# Fitting an antibody to a response regulatory domain

How can a binder grip a surface where charged and polar groups surround a few greasy side chains? Burying polar groups strips away their water, a cost that well-placed partners must repay. This was the problem posed by the helices, strand edge and loops of a site on a response regulatory domain-containing protein from Gammaproteobacteria.

Target: MSRRIAIVEDEVAIRENYADVLRKQGYEVQTYANRKEAMSAFDLRLPNLAIIDIGLENEIDGGFTLCQSLRSMSDTLPIIFP

Starting antibody Fv: VH: EVQLVESGGGLVKPGGSLKLSCTASGFTFSSNNMSWVRQTPEKRLEWVAFINFAGGRTYYPDTVKGRFTISRDNAENTLYLQMSSLKSEDTAIYYCARLDPDDGFYWGLGTTLTVSS VL: DIQMTQSPSSLSASLGGRVTITCKASQDVGYDLAWYQHKPGKGPRLLIHYASTLQPGIPSRFSGSGSGRDYSFSISNLEPEDVATYYCLQEYKGFSFGAGTKLELK

Modelled complex:
């Protein structure tokens, strides 16, 4: 239960590499390619941890914009910017 | 003690409009994401709308997008579904549903919409 | 929209037996898959979320497995209370229910 990790990253190679590394360490990892997919899924069920790319969707602060939206959903969700 | 009571169903001609309501009690409505789910005459279940606890985010499947609008009034503990451009395929029992992270969907009593010429 | 293909549509099995129900998603939904039990006159009951995580209070004779697009749900040591319709539900992109599997006891 406490091992569910979400990765939000629009570049396939980076997204898959992060997921592969974490799955090998025993985490249950779900990936999302963009802010819209991540937000709709998190509205349904939150992960235990979210790893969010800062430059998501080719915007300088794309990951911070997603993080701001997520704080309207949960004050306590741990978020990491790699 | 949780209760979700739907109303506003009826018989409507194709192309018509109808607004469903759902009154909630027994839980903190303004803290819960809500949804509408329908059961077709063939007994299939279909999700038709989602709204977050604050009302700022809504999602719809492609089958109803552009025709259905979910909304909520947190002061009145009421969920709404505005339906327009109704089709015969929209005939179903419509359930107001609370999404609970721990318990999943909790459905109301249902209200029936029939779309027929 | 993601389509969920659930099999079989109905089952008949003996007390103490074992049944397996499957769901296949039209696209990858990862672990965002749940199983629900629905009895006439009652609200739905979440049994399993995240493909395989058993809800608190649900007996261990219920189990789920799978990821990606292919999922299985099993009930062992069948009891009379297990008579119900069972649904898979993807939660990755909106919600999509399987068509349901009606379970009856012989």
């Amino acid at each position: 239960m406490s091992r569910r990790i979400a990765i939000v990253e629009d570049e396939v190679a980076i997204r898959e590499n992060y997921a592969d590394v974490l799955r090998k360490q025993g985490y249950e990892v779900q990936t999302y390619a963009n802010r819209k997919e991540a937000m709709s899924a998190f509205d349904l069920r939150l992960p235990n941890l979210a790893i969010i790319d800062i430059g998501l969707e080719n915007e300088i602060d794309g990951g911070f914009t997603l993080c701001q939206s997520l704080r309207s959903m949960s004050d306590t969700l741990p978020i990491i910017f790699p | 003690e949780v209760q979700l009571v739907e109303s506003g169903g009826g018989l409507v001609k194709p192309g018509g409009s109808l607004k469903l309501s759902c009154t909630a009690s027994g839980f903190t409505f303004s803290s819960n994401n809500m949804s509408w789910v329908r059961q077709t005459p063939e007994k299939r279940l279909e999700w038709v709308a989602f709204i977050n606890f604050a009302g700022g985010r809504t999602y719809y499947p492609d089958t109803v997008k552009g025709r259905f609008t979910i909304s909520r009034d947190n002061a009145e503990n009421t969920l709404y579904l505005q339906m327009s451009s109704l089709k015969s395929e929209d005939t179903a029992i419509y359930y107001c549903a609370r999404l609970d992270p721990d318990d999943g969907f909790y459905w109301g009593l249902g209200t029936t919409l029939t779309v027929s010429s | 929209d993601i389509q969920m293909t659930q099999s079989p549509s109905s089952l008949s099995a003996s007390l103490g037996g074992r049944v397996t129900i499957t769901c296949k998603a039209s696209q990858d939904v990862g672990y965002d898959l749940a199983w629900y039990q629905h009895k006439p006159g009652k609200g739905p009951r979440l049994l399993i979320h995240y493909a395989s995580t058993l809800q608190p209070g649900i007996p261990s004779r219920f189990s789920g497995s799978g990821s990606g697009r292919d999922y299985s749900f099993s009930i062992s040591n069948l009891e009379p209370e297990d008579v119900a319709t069972y649904y898979c539900l993807q939660e990755y992109k909106g919600f999509s229910f399987g068509a349901g599997t009606k379970l009856e006891l012989k």

Binder residues are labelled HC (heavy chain) or LC (light chain) and numbered sequentially along each chain. All structures and effects on binding came from a computational model, and none was measured. Each mutant was built on and compared with the current lead, initially the starting Fv, and its mutations were kept only if it took over.

## Serine in place of LC Val29

Val29, in CDR-L1, only grazed target Gln30. Serine was predicted to be harmless and was not kept. Its backbone hydrogen-bonded to target Gln30, and LC Lys93 gained a salt bridge to target Glu37, so new contacts did not guarantee progress.

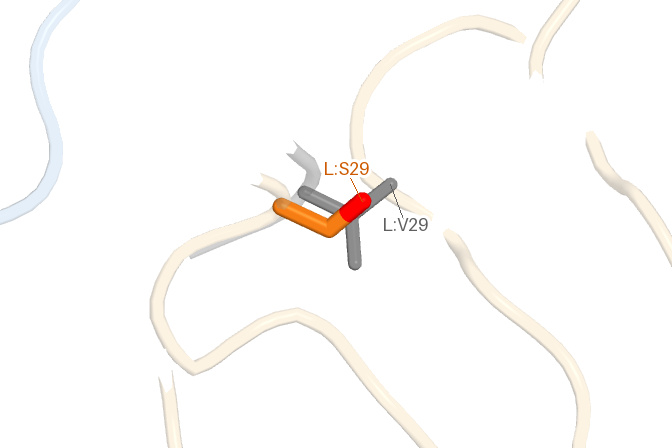
Serine in place of LC Val29, with the old side chain gray and the new orange; target residues, blue in these close-ups, are too distant to appear. Each close-up shows one of several predicted models, with close polar atoms joined by dashes; the text goes by what most predictions agree on, which may be fewer bonds.

## Glycine in place of LC Asp32

This CDR-L1 aspartate hydrogen-bonded to target Gln30 and Tyr32 and lay against the former. Removing its side chain was expected to leave affinity about the same. Glycine merely brushed target Gln30, suggesting that those bonds had only just repaid the cost of desolvating a carboxylate.

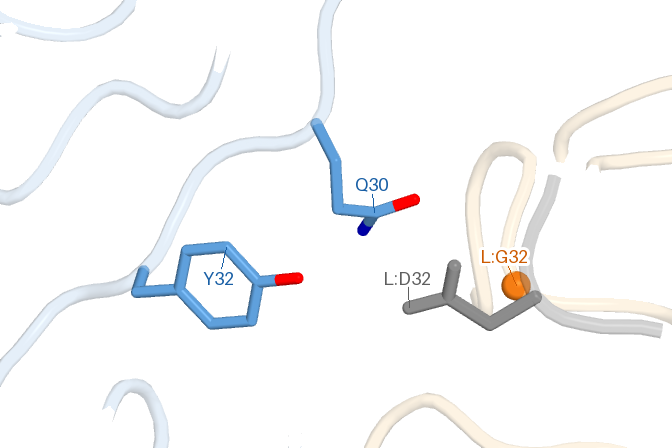
Glycine in place of LC Asp32, with target Gln30 and Tyr32.

## Aspartate in place of HC Phe50

Phe50, in CDR-H2, rested on target Asp43 and Leu44. By the score, the mutant was neither superior nor inferior. Aspartate still touched Leu44, while the LC gained contacts with target Arg23 and Arg45 that may have offset losing the ring.

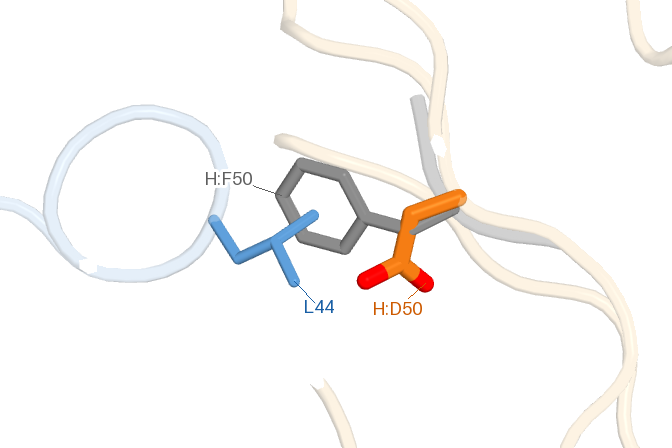
Aspartate in place of HC Phe50, with target Leu44 and the old binder overlaid on the new pose.

## Methionine in place of LC Tyr92

The CDR-L3 tyrosine packed against target Gln30 and Tyr32 and hydrogen-bonded to target Glu37. Methionine was expected neither to help nor to hurt. It retained only the Tyr32 packing, while LC Lys93 met Glu37, so the tyrosine hydroxyl appeared dispensable.

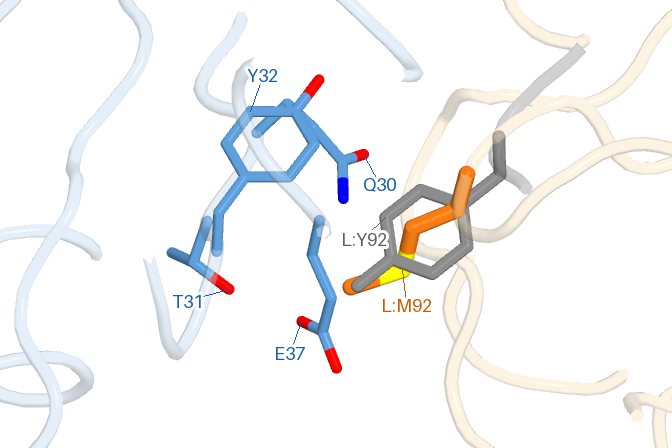
Methionine in place of LC Tyr92, with target Gln30, Thr31, Tyr32 and Glu37.

## Histidine in place of LC Tyr92

The same tyrosine, spanning target Gln30, Tyr32 and Glu37, gave way to a smaller ring. This mutation was expected to enhance affinity, and the mutant became the current lead. Histidine packed on target Tyr32 and hydrogen-bonded to target Gln30. Neither tyrosine nor methionine had made that bond, which probably explained the advantage.

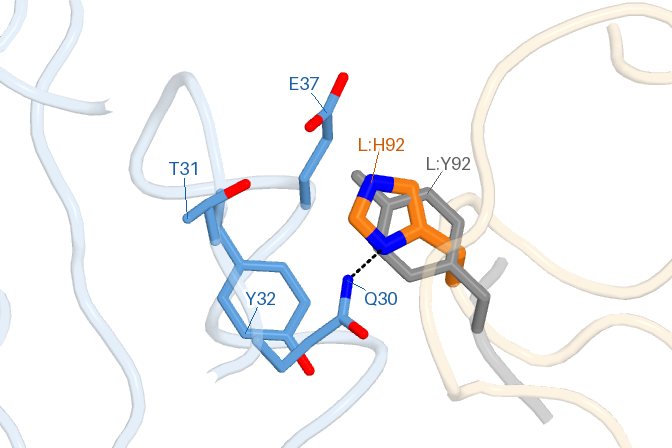
Histidine in place of LC Tyr92, with target Gln30, Thr31, Tyr32 and Glu37.

## Glutamine in place of LC Gly30 and arginine in place of LC Thr53

Gly30, in CDR-L1, scarcely reached target Gln30, and Thr53, in CDR-L2, hydrogen-bonded to target Arg4. The double mutant was more likely to bind, by the model, and both mutations were carried forward.

The new glutamine hydrogen-bonded to target Arg23, Thr31 and Gln30. The arginine formed a salt bridge with target Glu28 and bonded to the target Gly26 backbone, despite the like charge of target Arg3 nearby. Longer polar side chains plausibly suited this exposed strand region. However, the pose also shifted, adding HC packing and breaking some hydrogen bonds, and neither mutation could be credited alone.

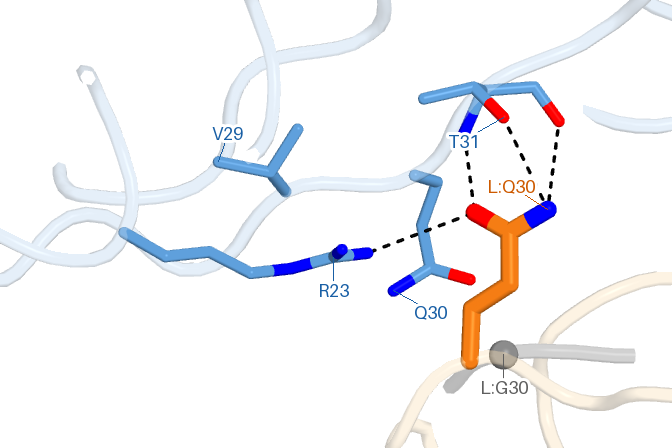
Glutamine in place of LC Gly30, with target Arg23, Val29, Gln30 and Thr31.

## Leucine in place of HC Arg57

Arg57, in CDR-H2, lay against target Asp43 and formed a salt bridge with it. Leucine was expected to reduce affinity sharply and was discarded. It made only glancing contact with target Met73, and the loss of Asp43's positive partner was the likely cause.

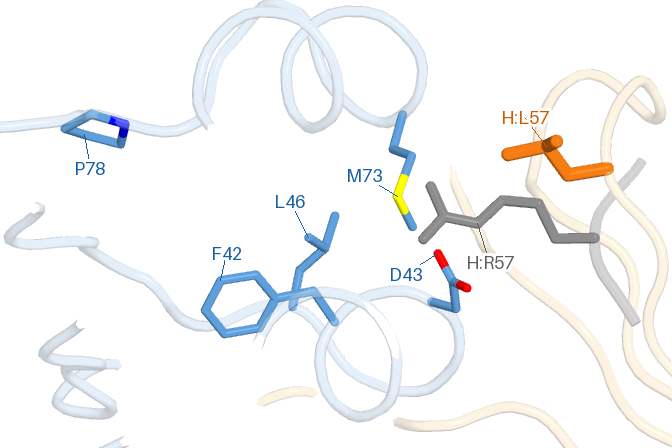
Leucine in place of HC Arg57, with target Phe42, Asp43, Leu46, Met73 and Pro78.

## Tryptophan in place of LC Phe95

Phe95, in CDR-L3, sat against target Leu44. The larger ring was predicted to be harmless but did not displace the lead. It covered the same leucine, apparently to no extra benefit, while LC Asp32 lost a salt bridge to target Arg4.

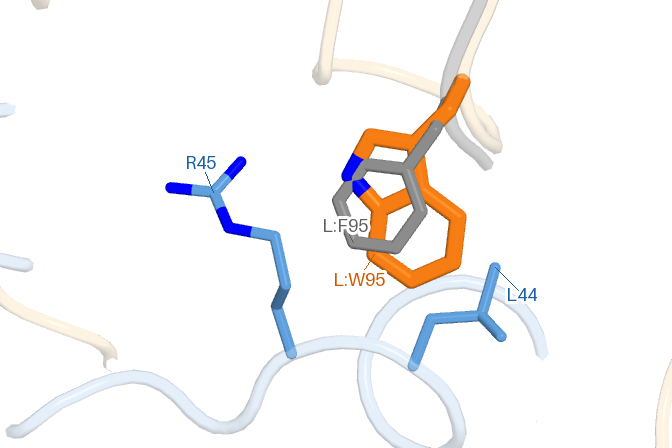
Tryptophan in place of LC Phe95, with target Leu44 and Arg45.

## Histidine in place of HC Arg57 and asparagine in place of LC Gln30

Arg57 paired with target Asp43, while the LC glutamine bonded to target Arg23, Gln30 and Thr31. Together, the mutations were expected to hurt. Histidine touched Asp43 without a salt bridge, asparagine bonded only to Thr31, and LC His92 lost its hydrogen bonds. Both replacements may have been too short, though their effects could not be separated.

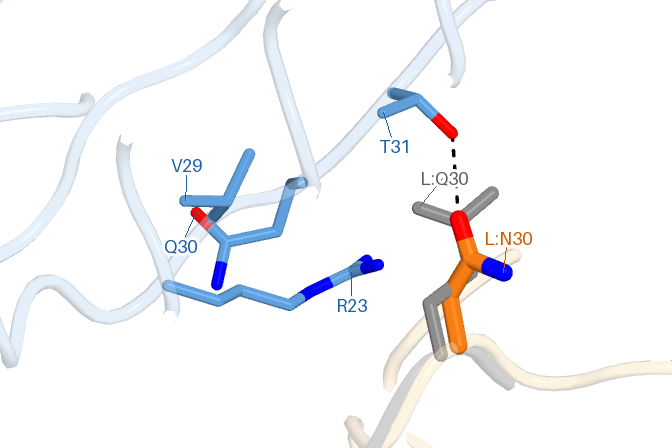
Asparagine in place of LC Gln30, with target Arg23, Val29, Gln30 and Thr31.

## Isoleucine in place of LC Val29

Valine still lay at the fringe of target Gln30. Isoleucine proved inferior by the score. Its own contact was equally faint, and HC Arg57 lost its packing on target Asp43. Since serine had been tolerated earlier, added bulk may have disturbed the loop, but the contacts did not establish this.

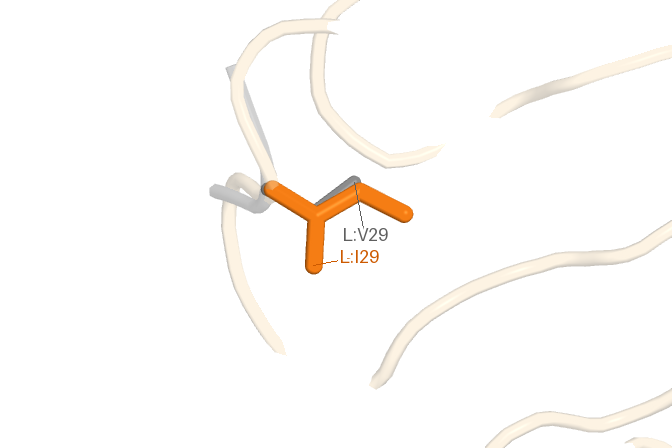
Isoleucine in place of LC Val29, with no target residue near enough to draw.

## Asparagine in place of HC Asp102

This CDR-H3 aspartate had no consistent contact with the target. Neutralizing it was predicted to be harmful. Asparagine skimmed target Ser2, and HC Arg57 again lost its packing on target Asp43. The local contacts offered no clear explanation.

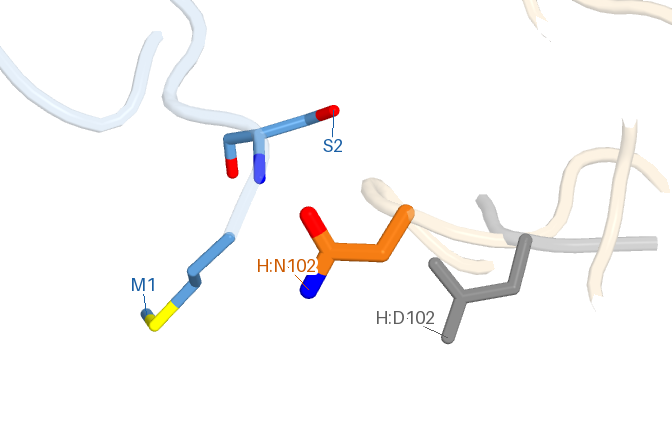
Asparagine in place of HC Asp102, with target Met1 and Ser2.

## Histidine in place of HC Tyr59

Tyr59, in CDR-H2, hydrogen-bonded to target Asp43 and packed on it and on target Leu44. The mutant was about as likely to bind, by the model, and the lead stood. Histidine reproduced these contacts, suggesting that either hydrogen-bonding ring could serve.

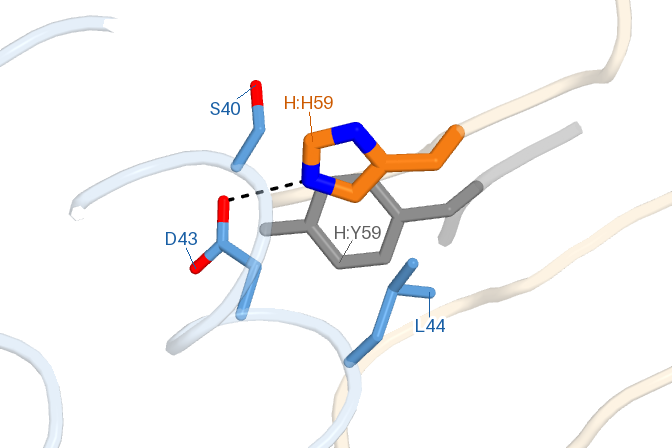
Histidine in place of HC Tyr59, with target Ser40, Asp43 and Leu44.

## Leucine in place of LC Gly94

Gly94, in CDR-L3, had only slight contact with target Leu44. Leucine was expected to help, and this mutant became the current lead. It packed against Leu44, and the HC Pro101 backbone regained a hydrogen bond to target Arg45. Burying more nonpolar surface, where glycine had offered no side chain, was the probable benefit.

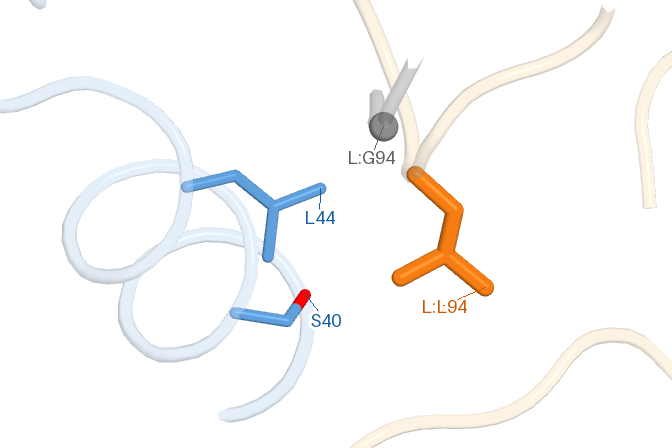
Leucine in place of LC Gly94, with target Ser40 and Leu44.

## Asparagine in place of LC Tyr50 and histidine in place of LC Phe95

Tyr50, in CDR-L2, packed on target Glu28 and bonded to target Arg23 and the target Val29 backbone. Phe95 touched target Leu44. The pair was expected to leave affinity essentially unchanged and was not adopted. Both replacements kept the packing, so the lost tyrosine bonds may have mattered little, unless the two effects cancelled.

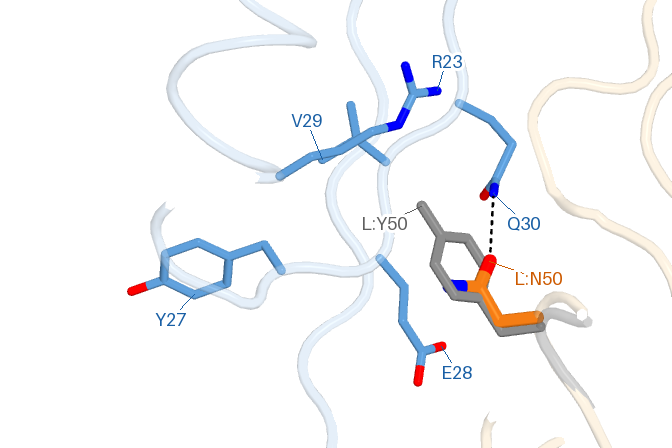
Asparagine in place of LC Tyr50, with target Arg23, Tyr27, Glu28, Val29 and Gln30.

## Histidine in place of HC Asn33 and isoleucine in place of LC Val29

Asn33, in CDR-H1, hydrogen-bonded to the target Asp43 backbone, and Val29 grazed target Gln30. This mutant was less likely to bind, by the model. Histidine lost the bond, isoleucine made no lasting contact, and HC Pro101 released target Arg45. Because isoleucine alone had already been unfavorable, histidine's share remained uncertain.

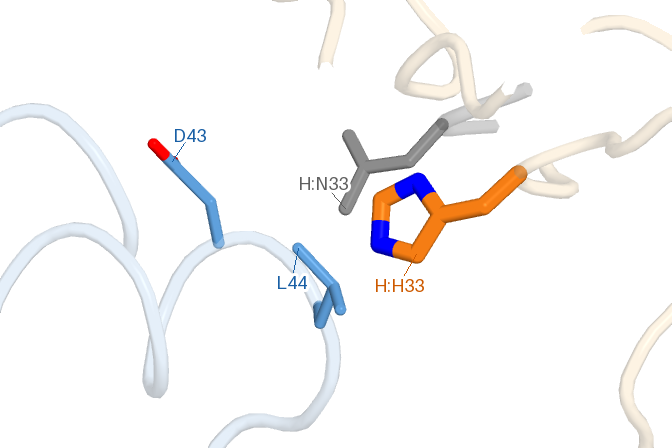
Histidine in place of HC Asn33, with target Asp43 and Leu44.

## The final design

The best design carried glutamine in place of Gly30, arginine in place of Thr53, histidine in place of Tyr92 and leucine in place of Gly94, all in the LC. It was far superior to the start by the score, although its predicted interface was only moderately confident.

Final sequence: VH: EVQLVESGGGLVKPGGSLKLSCTASGFTFSSNNMSWVRQTPEKRLEWVAFINFAGGRTYYPDTVKGRFTISRDNAENTLYLQMSSLKSEDTAIYYCARLDPDDGFYWGLGTTLTVSS VL: DIQMTQSPSSLSASLGGRVTITCKASQDVQYDLAWYQHKPGKGPRLLIHYASRLQPGIPSRFSGSGSGRDYSFSISNLEPEDVATYYCLQEHKLFSFGAGTKLELK

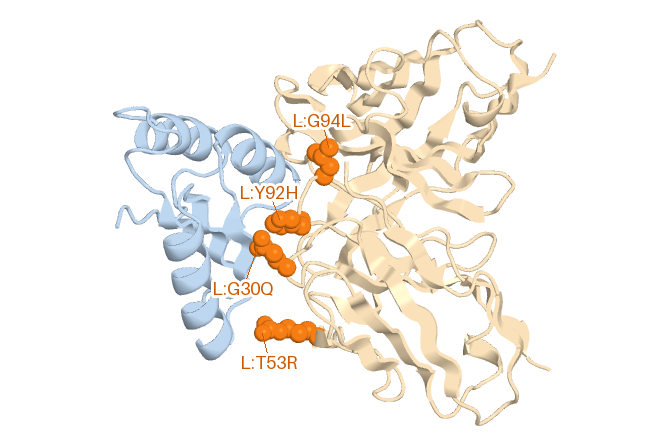
The final complex, with the target pale blue, the binder pale orange and the side chains that differ from the start as orange spheres.

## What this target wanted from a binder

The predictions favored a long cation at HC 57 against target Asp43, supported by a hydrogen-bonding ring at HC 59. Target Leu44 was best met by adding a nonpolar side chain at LC 94, whereas LC 95 accepted several rings. Along the strand, the model preferred histidine at LC 92, bonding to target Gln30 while packing on target Tyr32. It also favored, as a pair, glutamine at LC 30 for target Arg23 and Thr31 and arginine at LC 53 for target Glu28.

The predictions argued most strongly against giving up the HC Arg57 salt bridge. They also disfavored isoleucine at LC 29 and asparagine at HC 102, even though both positions had little or no contact with the target.